Mutations in a minibinder against a UspA domain-containing protein

The target is a UspA domain-containing protein.

Target sequence: MERGFFQQRETSVTESRLSMNKILVPIQQFSWLSLSASYFAIEFAKRSPTKIQFLIFAETCGEEKGPASSKKKEEPWRRRFDGLIQQAREEKIELELFFSNEKYLEGVSQFARDHNTARIIIALPQVQDTIYDTLIQDVNFLRSQLENQIVIIKPKEERSLEGWKTPESGSPPSTGPGTFLDKKGS

Starting binder sequence: KKYKFLKVKIKDKDGDLYIDIYINKADKKLLKLALDFVIDIAKNMGAKVEIEFYDDDGKERLRLRIKN

Modelled complex:
Amino acid sequence: MERGFFQQRETSVTESRLSMNKILVPIQQFSWLSLSASYFAIEFAKRSPTKIQFLIFAETCGEEKGPASSKKKEEPWRRRFDGLIQQAREEKIELELFFSNEKYLEGVSQFARDHNTARIIIALPQVQDTIYDTLIQDVNFLRSQLENQIVIIKPKEERSLEGWKTPESGSPPSTGPGTFLDKKGS
Amino acid sequence: KKYKFLKVKIKDKDGDLYIDIYINKADKKLLKLALDFVIDIAKNMGAKVEIEFYDDDGKERLRLRIKN
Repeated sequence: MERGFFQQRETSVTESRLSMNKILVPIQQFSWLSLSASYFAIEFAKRSPTKIQFLIFAETCGEEKGPASSKKKEEPWRRRFDGLIQQAREEKIELELFFSNEKYLEGVSQFARDHNTARIIIALPQVQDTIYDTLIQDVNFLRSQLENQIVIIKPKEERSLEGWKTPESGSPPSTGPGTFLDKKGS
Repeated sequence: KKYKFLKVKIKDKDGDLYIDIYINKADKKLLKLALDFVIDIAKNMGAKVEIEFYDDDGKERLRLRIKN
């Protein structure tokens, strides 16, 4: 099924897939979006030898001065991210974590160049979400600066943490992230 | 190369989980962020954590050993 999608059209039949395909998952803050991108990267890596590199940024946008206000919103999503890391270890997926205090767009651009990144996985919300315009501008900036393929994940619906964790007996949650590919990378 | 990206590696060895934080040229804010992150992983595993300092030919790192 075409659930969410990266394109592997540039991958020829050549070998060297082991450790050579590197997927970058930038995490500006822990949220349902970065979790969706992380989940997608892990599912992709189950199907082919891929190293996942998570790039975690120390600052959130918005210059929050309060010591913990953005951190409190992130904590539940961070716990789910920790669960994804454990799952990836159990699946023997090669992963690395990087931490940066650079500005987001500069950090993502520099990292992708320095590490010869094959694909960058970014999740976007629905167009009507108030943060969509900011996020799509960031994606467009990265496209202008990088030759790397950017894979866009668009989850079917934004839900609170409860929506993701509300396991109805018999009614499983949505299977994962979105149906949309990066328009340039298709 | 500058310390724009602090690296953390996670690997299994002999039934134990090892988490290496490469601290060369790391600034204090990044080190704290990485330590907080890694310590939370260890706590979620409910295991005892040993922390050791290594200097492997100039590659300084902190290693958290998480025992099953």

All structures and binding effects described here are computed, not measured.

According to the prediction, the binder variant with p.Lys7Glu and p.Lys29Ile binds worse than the parent, the best design so far, and is set aside. Lys7, on the binder's first strand, forms a salt bridge with target Glu96. Glutamate puts like charges together there, the likely cause, since binder position 29 has no lasting contact in either form.

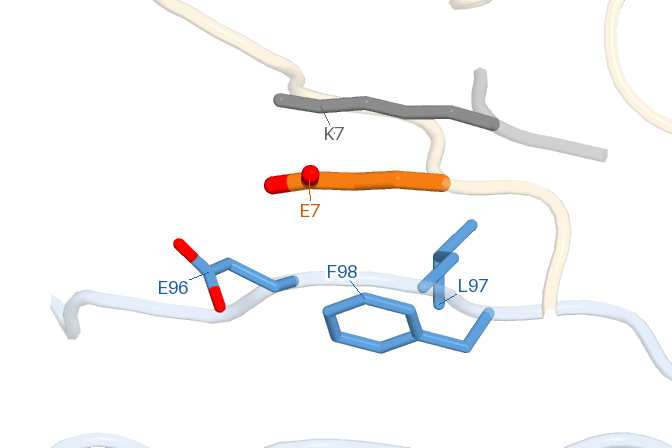
p.Lys7Glu near target Glu96 and Phe98, with the old side chain gray, the new one orange and target residues blue. Throughout, dashed lines are the polar contacts of just the one model drawn; the discussion ignores those that don't recur across predictions.

Predicted affinity with p.Ile10Lys and p.Asp27Asn is severely compromised. In the parent, binder Ile10 rests against target Leu97, and binder Asp27 hydrogen-bonds to target Asn101. The variant cannot be placed reliably on the target, so the cost of a charge beside the nonpolar leucine is only an inference.

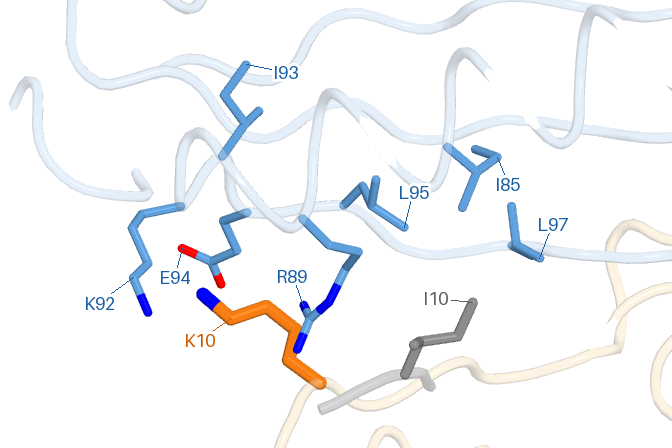
p.Ile10Lys laid onto the parent's pose, near target Ile85, Leu95 and Leu97.

The computed verdict on p.Phe5Tyr with p.Leu6Ala is essentially unchanged binding, and the parent stays. In the binder's opening loop, Tyr5 still meets target Phe98 and Phe111, though no longer Gly107 or Gln110. Binder Ala6 retains its packing and backbone hydrogen bond with target Phe99, suggesting that this strand pairing needs no large side chain.

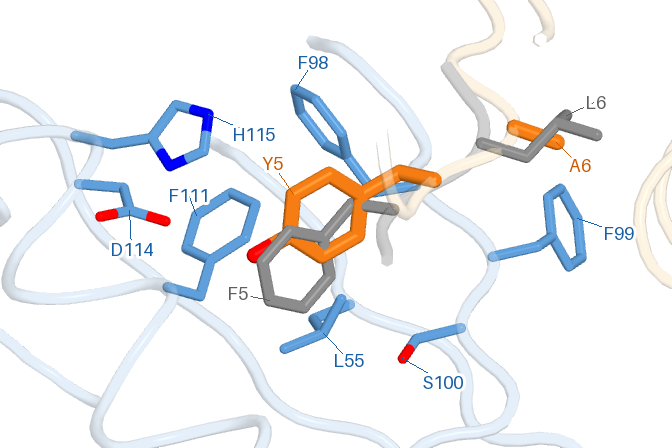
p.Phe5Tyr and p.Leu6Ala with target Phe98, Phe99 and Phe111.

The variant with p.Ile10Val and p.Asp40Leu is expected to be less able to bind. It shortens the side chain facing target Leu97 and removes the charge through which the binder's first helix pairs with target Arg78. Either could matter, but the modelled placement is too uncertain to tell.

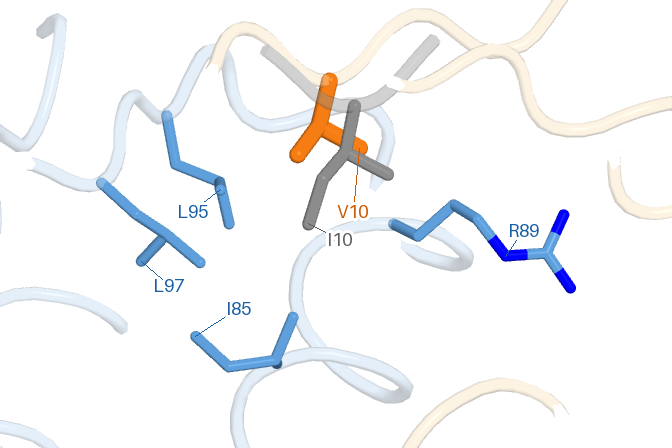
p.Ile10Val with target Ile85, Leu95 and Leu97.

Together, p.Ile10Phe and p.Leu33Phe strongly favor predicted binding, and this variant becomes the parent. Binder Phe10 reaches beyond target Leu97 to Ile85 and Leu95, while Phe33 on the binder helix keeps leucine's contacts with target Ala58 and Phe99. Fuller coverage of nonpolar surface plausibly outweighs the lost salt bridge between binder Asp40 and target Arg78, although neither mutation can be credited alone.

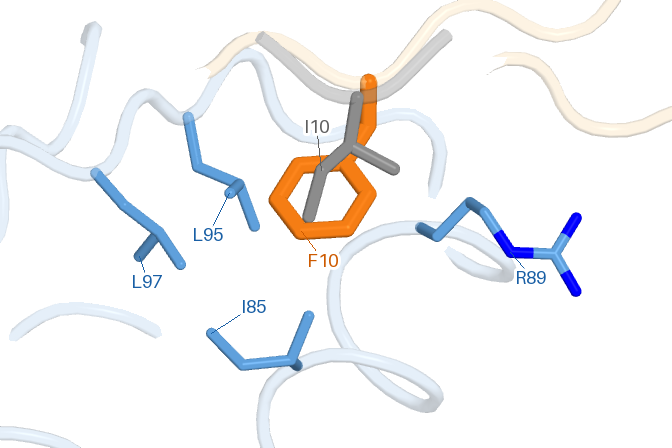
p.Ile10Phe with target Ile85, Leu95 and Leu97.

The variant with p.Leu30Tyr and p.Asp40Gln loses much of its predicted affinity. Binder Leu30 lies against target Phe99, Ser100 and Asn101, whereas tyrosine touches only Asn101, and the hydrogen bond from binder Asp27 disappears. Binder Gln40 meets target Arg78. The ring may fit poorly at this end of the helix, though the glutamine could share the blame.

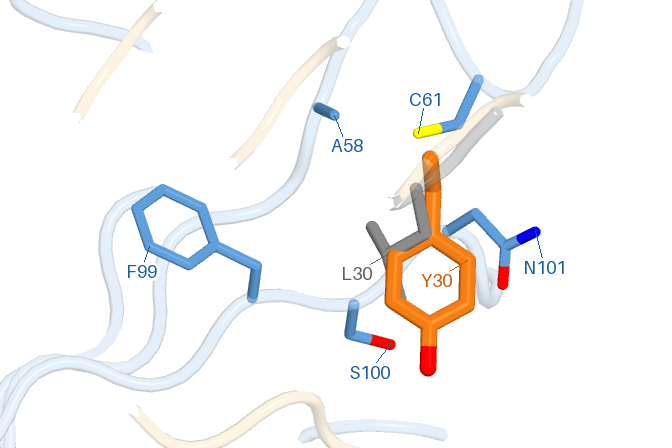
p.Leu30Tyr with target Phe99, Ser100 and Asn101.

According to the prediction, the variant with p.Asp27Ser and p.Leu30Phe binds far worse than the parent. Binder Ser27 gives up the loop's hydrogen bond to target Asn101. Binder Phe30 keeps leucine's partners, but the first strand loses packing against target Glu96 and Phe99. Both aromatic replacements at position 30 coincide with loss of the Asp27 bond, so their effects cannot be separated from it.

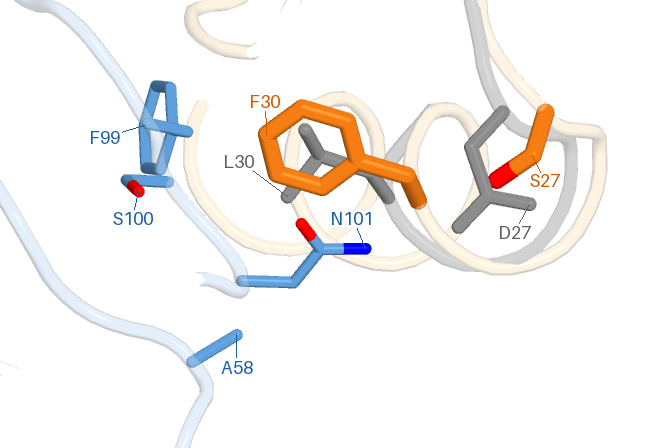
p.Leu30Phe and p.Asp27Ser with target Phe99, Ser100 and Asn101.

Modelled affinity with p.Asp12Gly and p.Asp40Gln is compromised. Glycine removes the first strand's salt bridge to target Arg89, and binder Gln40 again leans on target Arg78. The binder shifts, and its Val8 loses packing against target Leu97, perhaps because glycine makes the strand more flexible.

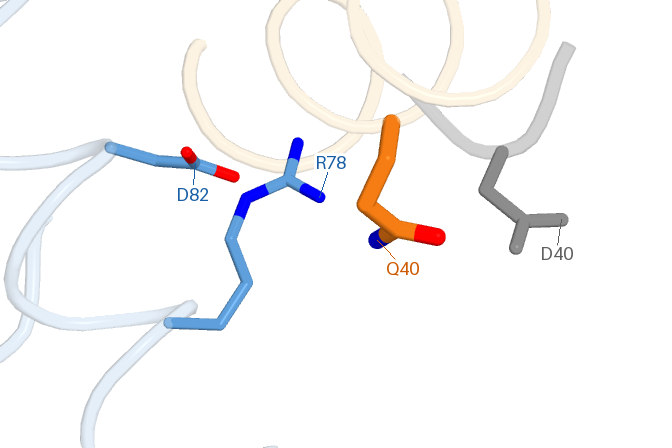
p.Asp40Gln with target Arg78 and Asp82.

The computed verdict on p.Val8Arg with p.Asn44Arg is greatly reduced binding. In the parent, binder Val8 pairs through its backbone with target Leu97 and nestles against Leu97 and Phe99, while binder Asn44 hydrogen-bonds to target Asp82. No dependable arrangement emerges for the variant, but a long, charged side chain seems ill suited to valine's nonpolar site.

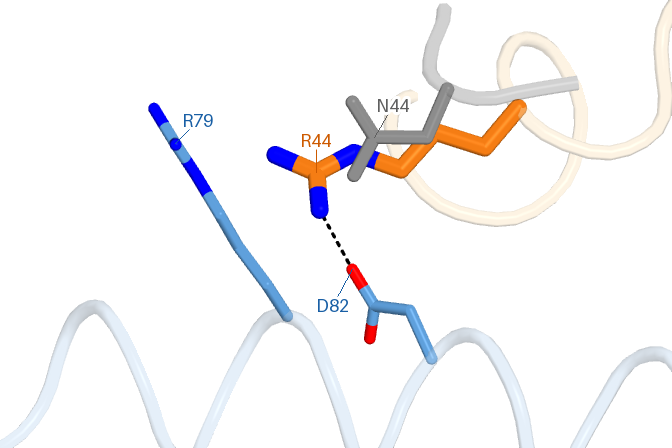
p.Asn44Arg with target Arg79 and Asp82.

The variant with p.Leu6Val and p.Asp12Thr is expected to be about as able to bind as the parent, which is retained. Binder Val6 preserves the backbone bond to target Phe99, while Thr12 only grazes target Arg89. The salt bridge there appears dispensable, unless new contacts from binder Tyr3 to target Glu102, Gln110 and Asp114 compensate.

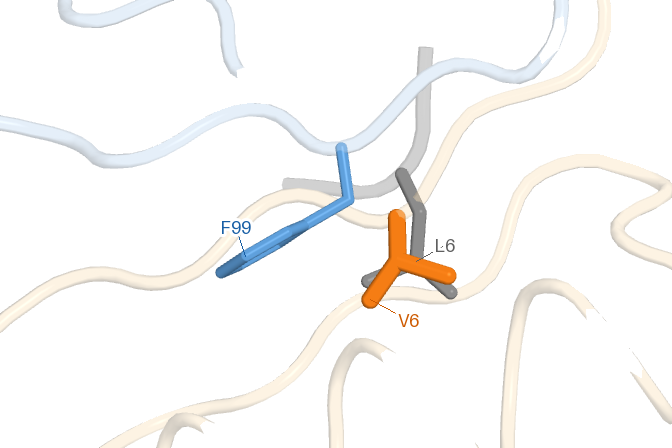
p.Leu6Val with target Phe99.

The pair p.Phe5Tyr and p.Phe10Tyr disfavors binding in the model. Binder Tyr5 gains a hydrogen bond to the backbone of target Phe111 but leaves Leu55, Ser100 and Gly107. Binder Tyr10 trades target Leu95 for Arg89. Since Tyr5 is tolerated in an earlier variant, suspicion falls on the hydroxyl at position 10, which faces a largely nonpolar patch.

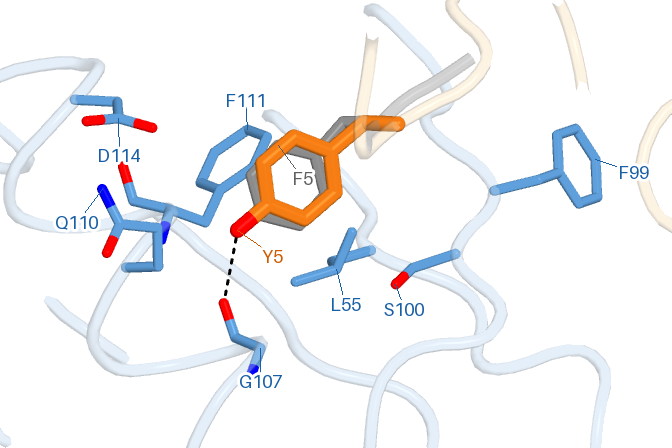
p.Phe5Tyr with target Leu55, Gln110 and Phe111.

The variant with p.Asp12Gln and p.Phe33Val loses predicted affinity. Binder Gln12 holds target Arg89 by a hydrogen bond instead of a salt bridge, and binder Val33 reaches target Ala58 but not Phe99. Given the tolerance of threonine at position 12, the missing aromatic contact is the likelier cause. A restored salt bridge from binder Asp40 to target Arg78 does not make up the difference.

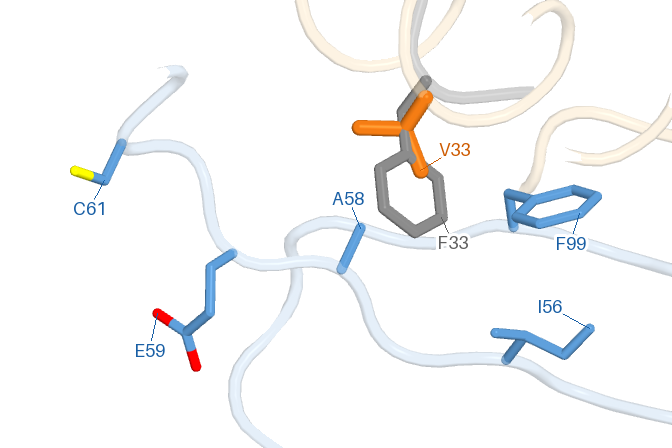
p.Phe33Val with target Ile56, Ala58 and Phe99.

According to the prediction, the variant with p.Phe10Leu and p.Phe33Asn binds far worse than the parent. Binder Leu10 falls short of target Ile85, and binder Asn33 exchanges packing against target Phe99 for a hydrogen bond to Asn101, which binder Asp27 no longer makes. A polar bond appears to be poor compensation for the surface the rings cover.

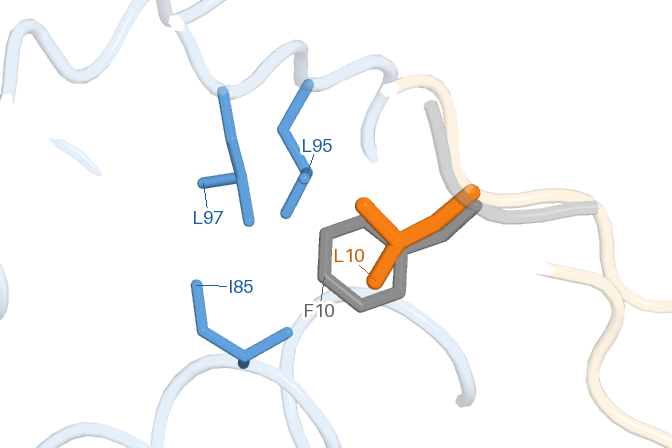
p.Phe10Leu near target Ile85, Leu95 and Leu97, with the parent laid onto the new pose.

Computed affinity with p.Phe10Glu and p.Phe33Ile is severely compromised. Both rings are again removed, and the model finds no trustworthy binding position. The parent's contacts suggest that glutamate would be costly to bury among target Ile85, Leu95 and Leu97, whose side chains cannot replace the water around a charge.

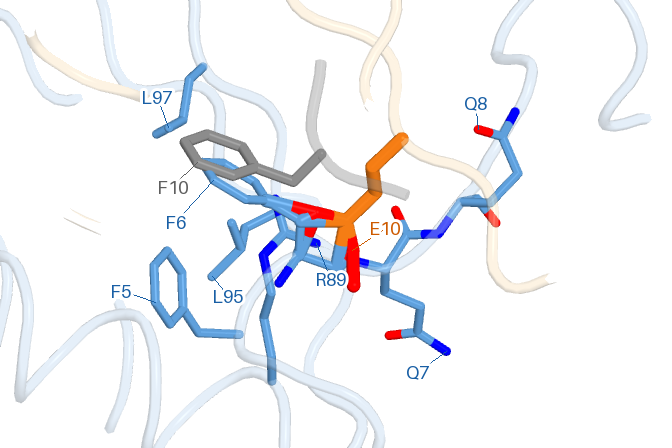
p.Phe10Glu with target Arg89, Leu95 and Leu97.

The predicted verdict on p.Leu6Val with p.Asp40Ser is roughly unchanged binding, so the parent stands. Binder Val6 maintains the pairing with target Phe99. Binder Ser40, like the aspartate it replaces, merely brushes target Arg78 and Asp82, so there is presumably little to lose there.

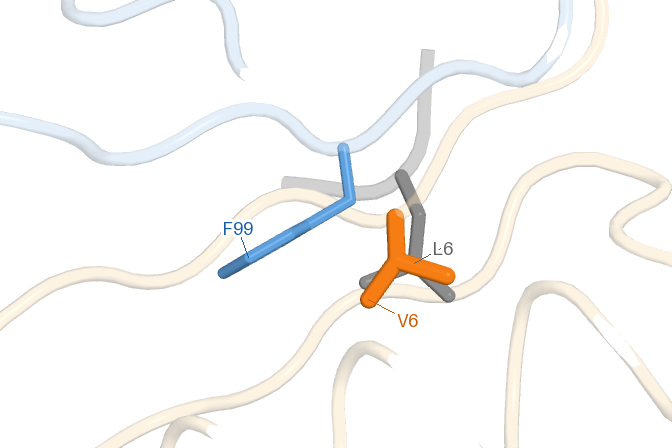
p.Leu6Val beside target Phe99.

The variant with p.Tyr3Arg and p.Leu6Val is expected to be better able to bind, and it becomes the parent. Neither residue at binder position 3 engages the target steadily, and Val6 keeps only its backbone bond to target Phe99. Binder Phe5 gains target His115 but loses Leu55 and Gly107. Val6 also occurs in neutral variants, which points toward Arg3, but the contacts do not explain the gain.

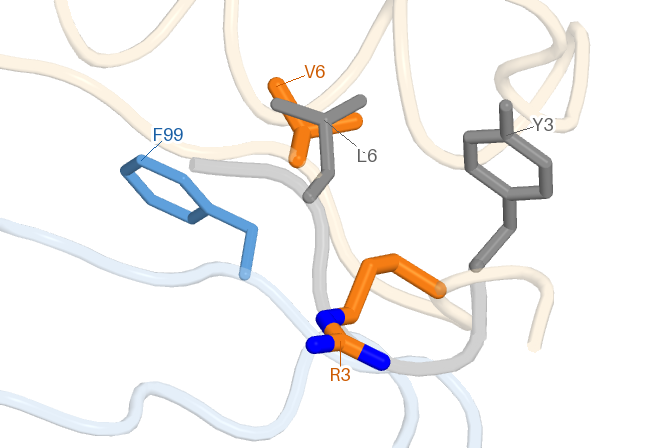
p.Leu6Val and p.Tyr3Arg with target Phe99.

The pair p.Leu17Ile and p.Lys43Pro disfavors predicted binding. On the binder's second strand, Ile17 touches target Arg89 as leucine does, while binder Pro43 hardly reaches the target. Proline lacks the backbone hydrogen that a helix uses for bonding, and distortion may explain why binder Met45 loses target Gln86 and binder Phe10 loses target Ile85.

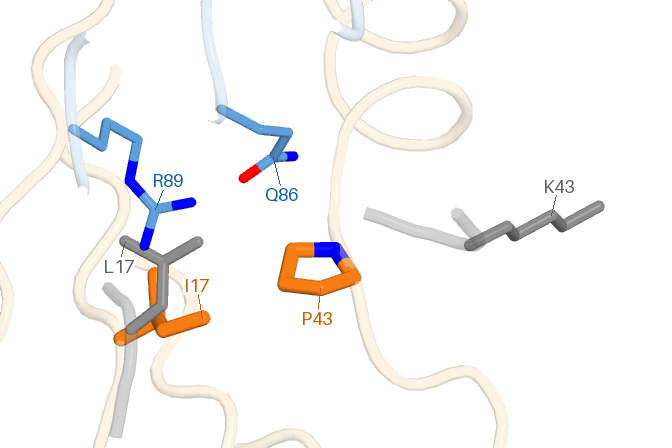
p.Leu17Ile and p.Lys43Pro with target Gln86 and Arg89.

The variant with p.Lys7Leu and p.Phe37Ile gains predicted affinity and is carried forward. Binder Leu7 lies against target Glu96 and Phe98 without the former salt bridge. On the helix, Ile37 keeps target Phe30, Arg78 and Phe99 but gives up Ile56, Phe81, Leu97 and a backbone hydrogen bond to Arg78. Meanwhile binder Phe33 reaches target Ile56, Phe10 reaches target Arg89, and Asp12 forms a salt bridge with target Lys92. The smaller helix residue may let its neighbors settle closer, though neither mutation is tested alone.

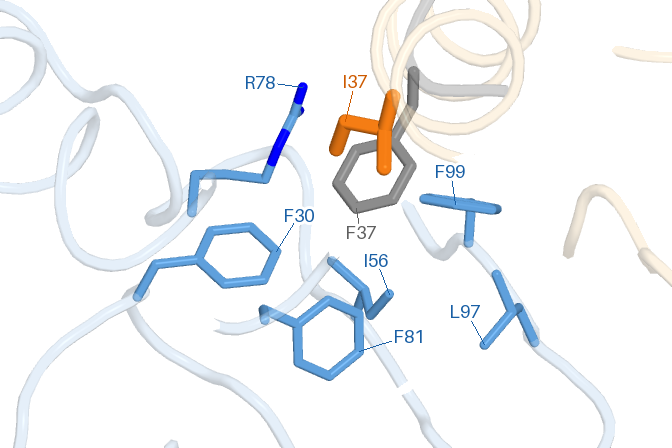
p.Phe37Ile with target Phe30, Ile56, Arg78 and Phe99.

This last variant is the best design overall, predicted to bind far better than the starting binder. It carries p.Tyr3Arg, p.Leu6Val, p.Lys7Leu, p.Ile10Phe, p.Leu33Phe and p.Phe37Ile.

Final binder sequence: KKRKFVLVKFKDKDGDLYIDIYINKADKKLLKFALDIVIDIAKNMGAKVEIEFYDDDGKERLRLRIKN

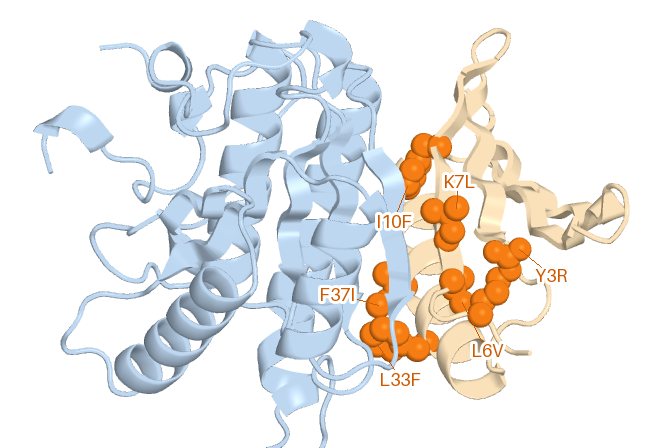
The final complex, with the target pale blue, the binder pale orange and the mutated side chains as orange spheres.

The predictions favor a binder that pairs a strand with the target's strand and covers the adjoining nonpolar surface. Binder positions 6 and 8 supply backbone hydrogen bonds to target Phe99 and Leu97, with alanine, valine or leucine tolerated at 6 and valine retained at 8. Phenylalanine is favored at 10, against target Ile85, Leu95 and Leu97, and at 33, against target Ala58 and Phe99. Binder Phe5 and Leu7 cover target Phe98, while the aliphatic Leu30 and Ile37 flank target Phe99. Around this core, binder Asp12 and Asp40 meet basic target residues, although each can give way to a small polar residue in some settings.

The predictions argue against charge at binder positions 8 and 10, an acid at 7 beside target Glu96, smaller or polar replacements for the rings at 10 and 33, aromatic residues at 30, and proline within the helix. Each of these preferences is inferred from mutations made in pairs.